Nanobody substitutions against the Streptomyces acetylase RimI

The target was ribosomal protein S18 acetylase RimI from Streptomyces, possibly represented here by a single domain. Its site was largely helical, with a short stretch of loop alongside, and the binder was a nanobody (VHH).

Target sequence: MPLSFETDPAITRELSDGLSSLWADVTNADGAVGFLPPVTPEDIRPDLLNHLAAVDSGRTRMLIGRDETGAVAASAFLALNAHRLKRHWCSVYTVMVHPGAQGKGHGRDLMSAVEKAARDIDGITALRLSCRGGLGLERFYVSCGYHEVGRLPQAIMVSEDDFRDDVTFWLSLT

Starting nanobody: DVQLVESGGGLVQPGGSLRLSCAASESIFTNGLLAWYRQGPGEQRELVAVIYVDDDQSYADSVKGRFTISRDNAKNMVYLLMSNLRPEDTAVYYCNRLYYEPWGQGTQVTVSS

Predicted complex (target, then binder):
């Protein structure tokens, strides 16, 4: 069953709880979304509320995917630039698909919805994102049309002896 | 220029109650995400309570069951009802839209015998 995508749904308690649970479940399944496992939804909540504040203020757009039961199963955030010389592109971050929904093409569907949402933002002609190297995410974003444009070697410490590259990708919408 | 005015703080004994109020000079609370924060001595500002667009709420674990956030959209007011206060609740309390840049002066709550 395909996910239902909505841009900037109302920020209700249910959405906040659903996103906290999604983010925690992705992290606990070893997803590279800014935390190391194990985490609880309450460990996530402060960072999530920071994301939601940016949406509430208009600095960021939010894309939410829901499964057939209405549960939050996917998300992405599109951060707009305040700098007058950078307003033509935005950053995509905290890209998540629930572990139970993975392997069904939903990641590609999410990224297609991200591209559509970006095209609806006046003046946006490109997307940037970063990912942790070495997990296959590079190939995934290339398959979505992104190009690697930079790499910071060993910039992400996942443990005392395990460092990963921070890899930056670009997608032109023109 | 938007101004935020917090009030209702004061000195209270442990177990006591206070009701904090927050007014904005403009309608910046128009069904957005509204919150109370606090900052204790030598601490970073922390989120205490959030009221969502559907008027449901969430709370920091340290205040669950003791604090209640509410709002009155017609008066452009946000409230924090604090009960069963403890010394660790001593802080300057701030209201705002979630992480909105201009902060008010805050209102001091001191819980002490």

Residues are numbered sequentially along each chain, without an antibody numbering scheme. All structures and changes in binding described here were computed, and none was measured in the lab.

On the target, loop residues Ala10, Ile11 and Thr12 led into helical Arg13 and Ser16. A second helical stretch supplied Arg45, Leu49, Asn50, Leu52, Ala53, Asp56 and Ser57. The nanobody's CDR2 lay along the first segment, CDR3 met the second, and CDR1 reached both. Each chain had an aspartate at position 56, so the two need to be kept apart. Every round made one substitution in the working design, the best sequence up to that point.

Round 1. Y52S, in CDR2, ranked far worse and was dropped. The binder's Tyr52 had rested against target Ile11, Thr12, Arg13 and Ser16, and had hydrogen-bonded to Ser16. With serine, no reliable bound structure emerged. Serine keeps a hydroxyl but has neither the reach nor the broad face of tyrosine, so it probably could not cover this patch.

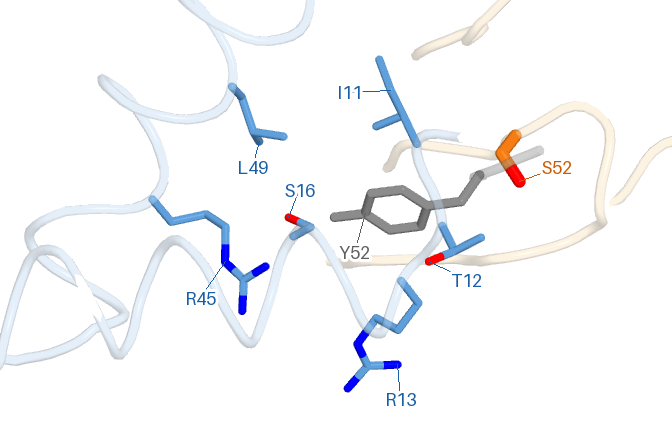
Y52S laid onto the earlier pose near target Ile11, Thr12, Arg13 and Ser16, with the old side chain gray, the new one orange and target residues blue. Here and below, any dashes link polar atoms that lie close in one sampled model; the text counts only contacts that most of the models share.

Round 2. L33H, in CDR1, was predicted to be very harmful, and leucine stayed. The binder's Leu33 had touched target Ile11, Leu52 and Asp56, linking the two segments of the site. The histidine variant could not be placed on the target with confidence. A flat, polar ring was probably a poor partner for the aliphatic Ile11 and Leu52.

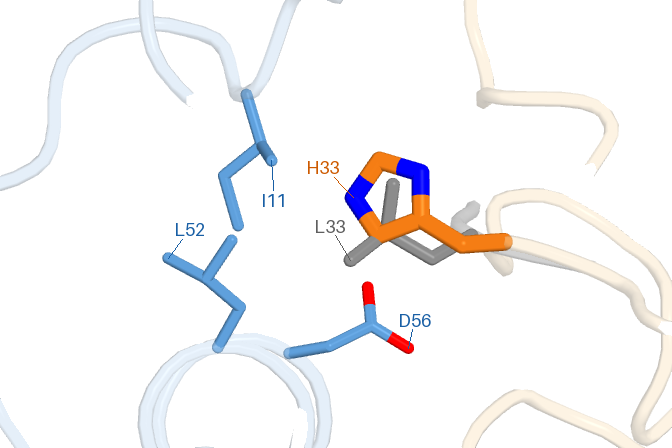
L33H with target Ile11, Leu52 and Asp56.

Round 3. Y52N was predicted to bind much more weakly and was set aside. Asparagine can donate and accept hydrogen bonds, yet it gave no dependable binding mode in place of the tyrosine's contacts from target Ile11 to Ser16. Together with the serine result, this suggested that a small polar group could not stand in for the ring's packing.

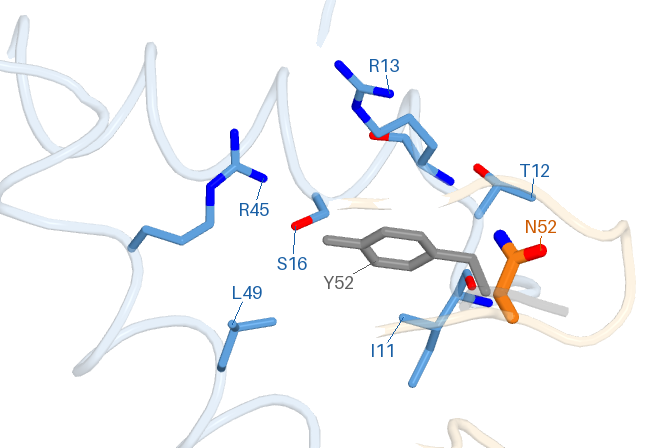
Y52N overlaid on the earlier pose, beside target Ile11, Thr12, Arg13 and Ser16.

Round 4. G32R, in CDR1, ranked better and entered the working design. Glycine had only grazed target Asp56, whereas arginine formed a hydrogen bond to that residue's backbone. The likely benefit was a polar contact from a position that had offered almost nothing. A positive charge also suits an acidic neighbor, although no salt bridge between the two appeared in this design.

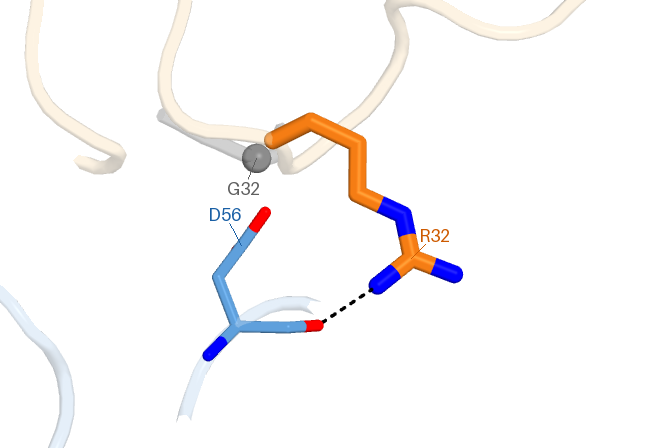
G32R next to target Asp56.

Round 5. L33H, now tested with Arg32 present, again ranked far worse and was not kept. Leucine's packing against target Ile11, Leu52 and Asp56 gave way to an uncertain pose. The new hydrogen bond next door evidently did not compensate for histidine at this position.

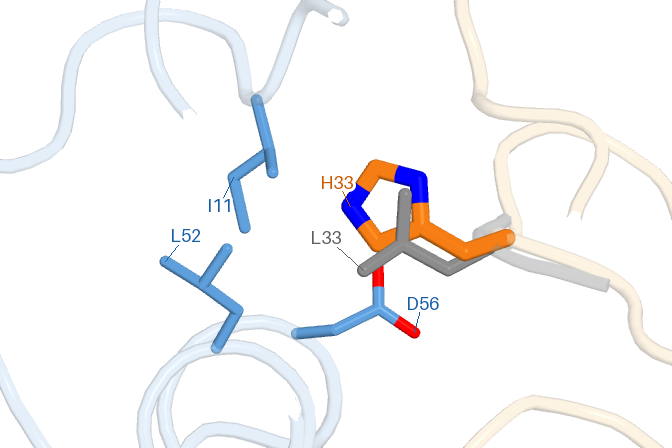
L33H superimposed on the earlier pose, with target Ile11, Leu52 and Asp56.

Round 6. T30S, in CDR1, was predicted to be harmless but no improvement, so threonine remained. Neither side chain made a consistent contact with the target. Removing a methyl group probably mattered little because it lay outside the interface.

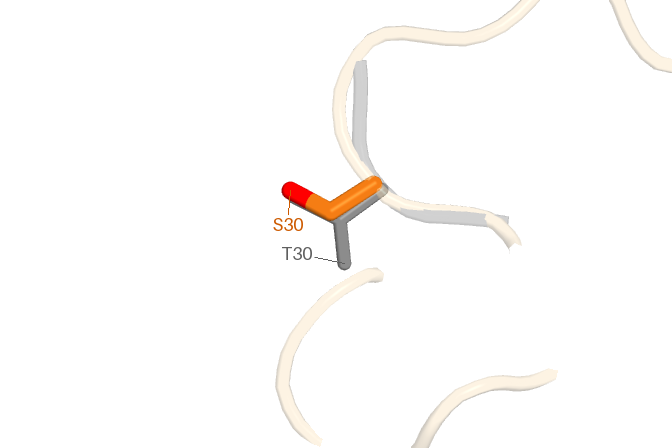
T30S, with no target residue near enough to be drawn.

Round 7. L98I, in CDR3, was expected to hurt and was rejected. The binder's Leu98 had packed against target Leu49 and Ala53, but isoleucine reached only Ala53. Binder Leu33 also lost contact with target Asp56, whose salt bridge passed from binder Arg97 to Arg32. Isoleucine is as large as leucine but branches closer to the backbone, and that shape seemed to fit this helix surface less well.

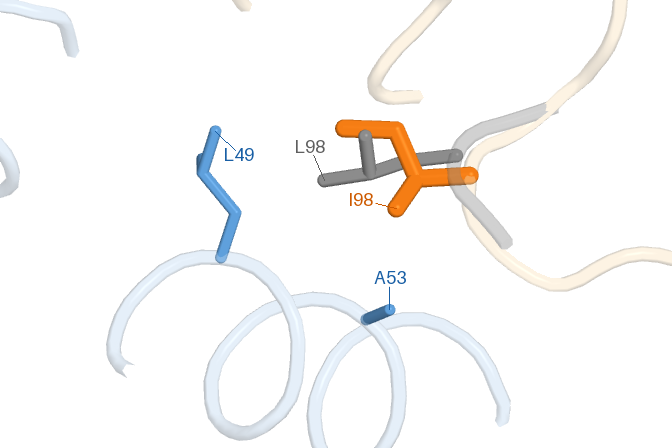
L98I facing target Leu49 and Ala53.

Round 8. With Q57L, in CDR2, predicted binding became much weaker, and glutamine was retained. The position kept its backbone hydrogen bond to target Arg13, so the visible changes lay elsewhere. Binder Leu47 took over from Leu98 in touching target Leu49, and Arg32 replaced Arg97 as the salt-bridge partner of target Asp56. The nanobody may have settled differently on the site, though the local contacts did not show why.

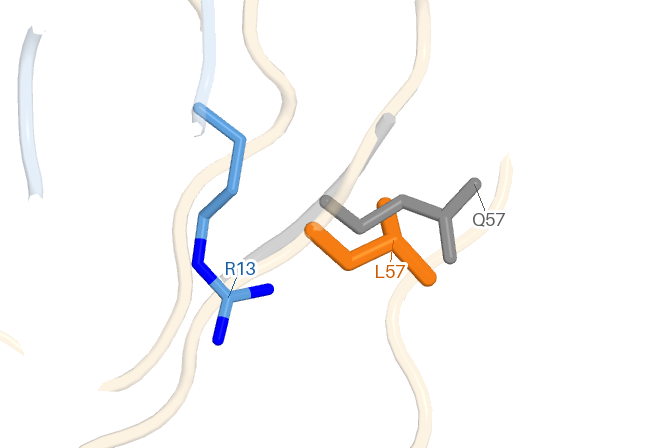
Q57L beside target Arg13.

Round 9. V50Y, in CDR2, ranked worse and was discarded. Valine had hardly reached target Leu49, while tyrosine packed against it, and binder Arg32 gained a salt bridge to target Asp56. However, binder Leu33 lost target Leu52, and the binder's own Asp56 lost a salt bridge it had been making with target Arg13. The larger ring may have made its new contact by pushing more useful ones apart.

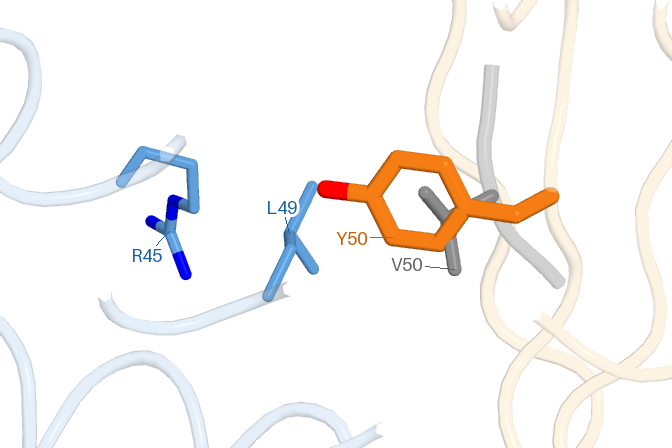
V50Y with target Arg45 and Leu49.

Round 10. D54T, in CDR2, was predicted to be harmful, so aspartate stayed. The binder's Asp54 had lain against target Thr12, which threonine scarcely touched. Binder Val53 lost target Ala10, and target Arg13 lost both the salt bridge from binder Asp56 and the backbone hydrogen bond from Gln57. Binder Leu33 gained a backbone hydrogen bond to target Asp56, but the spread of losses suggested that Asp54 helped hold CDR2 in shape.

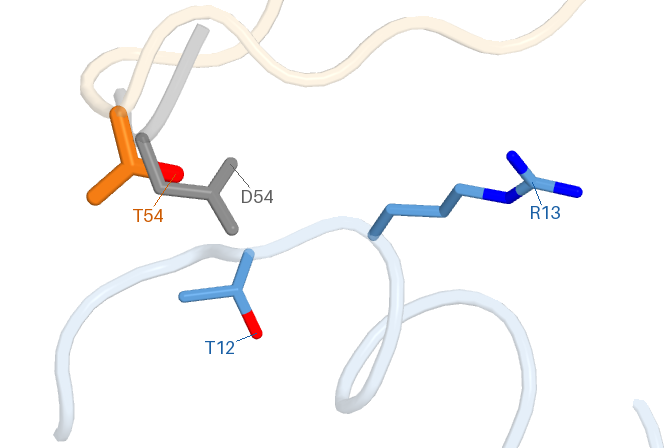
D54T near target Thr12 and Arg13.

Round 11. Q57Y left the ranking about the same and was not adopted. Tyrosine preserved the backbone hydrogen bond to target Arg13, with no contacts gained or lost elsewhere. Since this large side chain was tolerated, bulk alone was unlikely to explain the result with leucine.

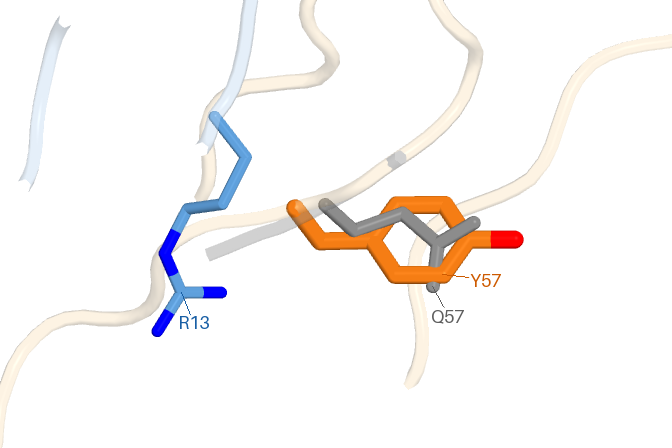
Q57Y alongside target Arg13.

Round 12. D56Y, in the binder's CDR2, was predicted to bind more weakly and was dropped. Aspartate had both touched target Arg13 and paired with its charge, while tyrosine kept only the packing. Binder Tyr52 lost its packing on target Thr12 and Arg13, and Val53 lost Ala10. New hydrogen bonds, from binder Leu33 to target Asp56 and from binder Asp54 to the Arg13 backbone, did not make up the difference. Both the missing charge and the disturbed packing may have contributed.

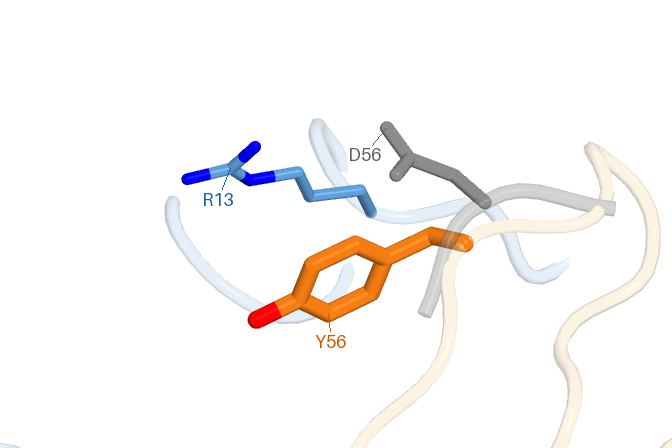
Binder substitution D56Y with target Arg13.

Round 13. R32K made no appreciable difference to predicted binding, and arginine remained. Lysine kept the hydrogen bond to the backbone of target Asp56 and also packed against that residue, while binder Leu33 added a backbone hydrogen bond to it. Either long, positively charged side chain seemed able to fill this role.

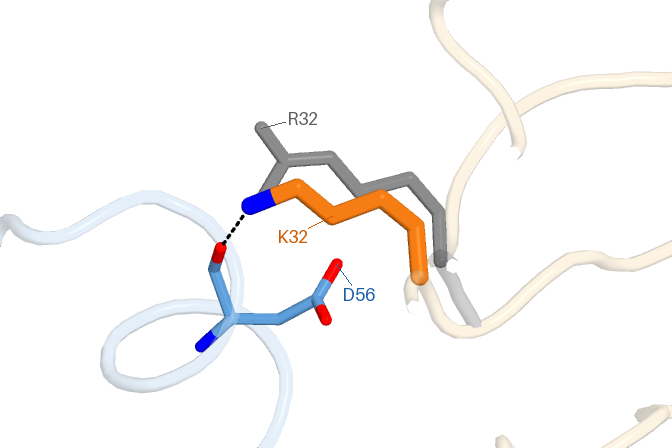
R32K next to target Asp56.

Round 14. Q57I ranked worse and was not carried forward. The backbone hydrogen bond to target Arg13 survived. At target Asp56, binder Arg32 gained a salt bridge and Leu33 a backbone hydrogen bond, but Arg97 lost its salt bridge. Binder Tyr100 also came to touch target Arg59. As in rounds 7 and 8, exchanging the Arg97 bridge for one from Arg32 accompanied a poorer result, hinting that the two were not equivalent.

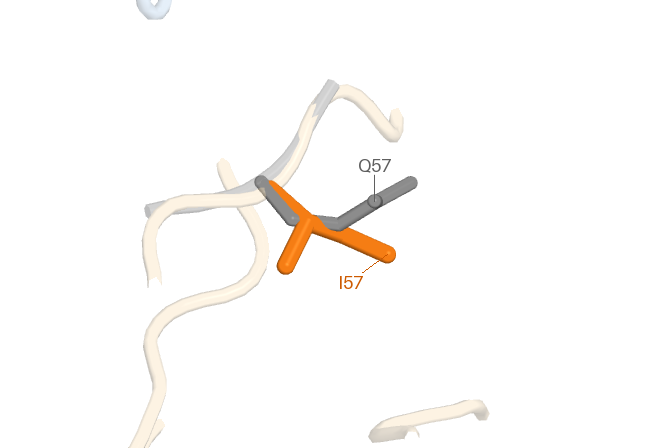
Q57I, with no target residue close enough to appear.

Round 15. S58D, in CDR2, was predicted to be helpful and joined Arg32 in the working design. Ser58 had touched target Arg13 in the starting complex but by now had no stable contact. Aspartate formed a salt bridge with target Arg45. Binder Leu33 gained a backbone hydrogen bond to target Asp56, while binder Asp56 lost its salt bridge to target Arg13. Pairing an idle position with the positive charge of Arg45 probably outweighed that loss.

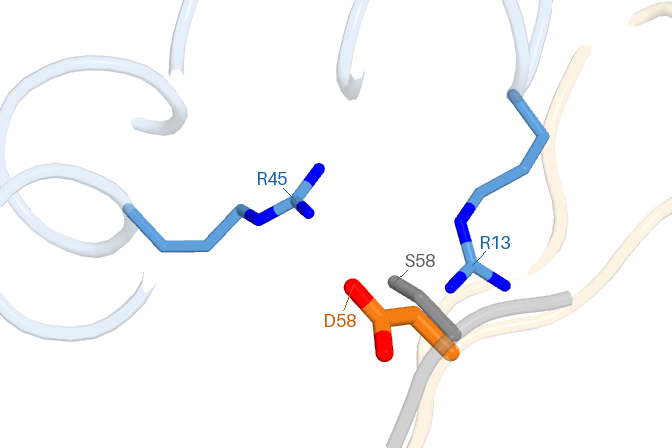
S58D with target Arg13 and Arg45.

Round 16. R32K, repeated with Asp58 in place, again ranked about level, so the working design kept arginine. Lysine held the same hydrogen bond to the target Asp56 backbone and added packing against that residue. The extra contact brought no clear predicted benefit in either background.

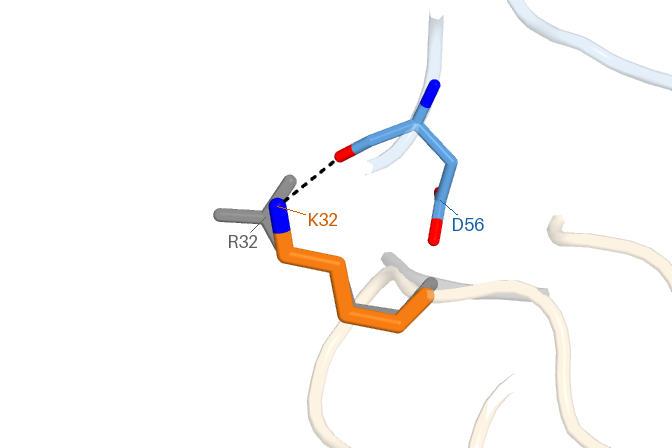
R32K beside target Asp56.

Round 17. L33Y was expected to hurt badly and was rejected. The binder's Leu33 had been packing against target Ile11, Leu52 and Asp56, with a backbone hydrogen bond to the last. Tyrosine, like histidine, yielded no trustworthy complex. The space between the target's loop and helix seemed to suit a compact aliphatic side chain better than a rigid ring with a polar group.

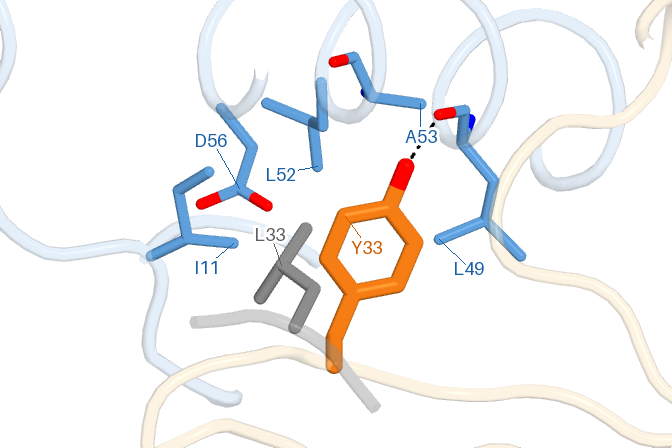
L33Y among target Ile11, Leu49, Leu52, Ala53 and Asp56.

Round 18. Q57S was predicted to bind more tightly and was taken into the working design. Serine made the same backbone hydrogen bond to target Arg13 as glutamine, and the contacts did not explain the gain. Serine, glutamine and tyrosine all carry a polar group and all fared better here than leucine or isoleucine, so the position may have disfavored purely aliphatic side chains.

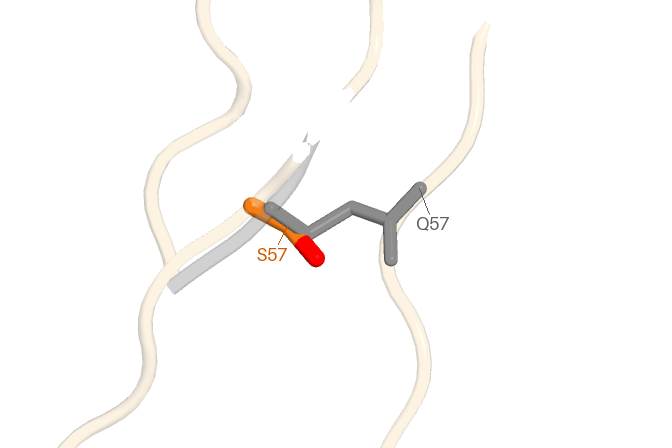
Q57S, with no target residue within drawing range.

The best design overall combined G32R, S58D and Q57S. It ranked far better than the starting nanobody, and its interface was predicted with confidence.

Final nanobody: DVQLVESGGGLVQPGGSLRLSCAASESIFTNRLLAWYRQGPGEQRELVAVIYVDDDSDYADSVKGRFTISRDNAKNMVYLLMSNLRPEDTAVYYCNRLYYEPWGQGTQVTVSS

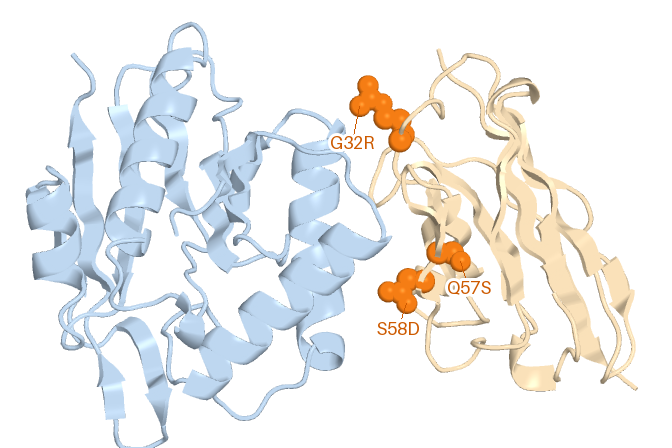
The whole final complex, with the target pale blue, the nanobody pale orange and side chains that differ from the start as orange spheres.

The predictions favored a binder that kept a well-fitted packing core. Binder position 33 called for leucine against target Ile11 and Leu52, and position 52 for tyrosine across Ile11, Thr12, Arg13 and Ser16. Binder Leu98 covered target Leu49 and Ala53. Binder Tyr99 on the same helix and Val53 along the target loop, with its backbone hydrogen bond to Ile11, also belonged to the interface, though neither was varied.

Around that core, the predictions favored complementary polar groups. Target Asp56 was best served by arginine or lysine at binder position 32, with the salt bridge from binder Arg97 intact. Across from target Thr12, Arg13 and Arg45, aspartates were preferred at binder positions 54, 56 and 58, respectively, with serine at 57.

The changes to avoid were histidine or tyrosine at binder position 33, small polar residues at 52, and leucine or isoleucine at 57. Tyrosine at 50 or 56, threonine at 54 and isoleucine at 98 were also disfavored. Several of these added contacts while displacing others, so a new contact was worth judging by what happened to the rest of the interface.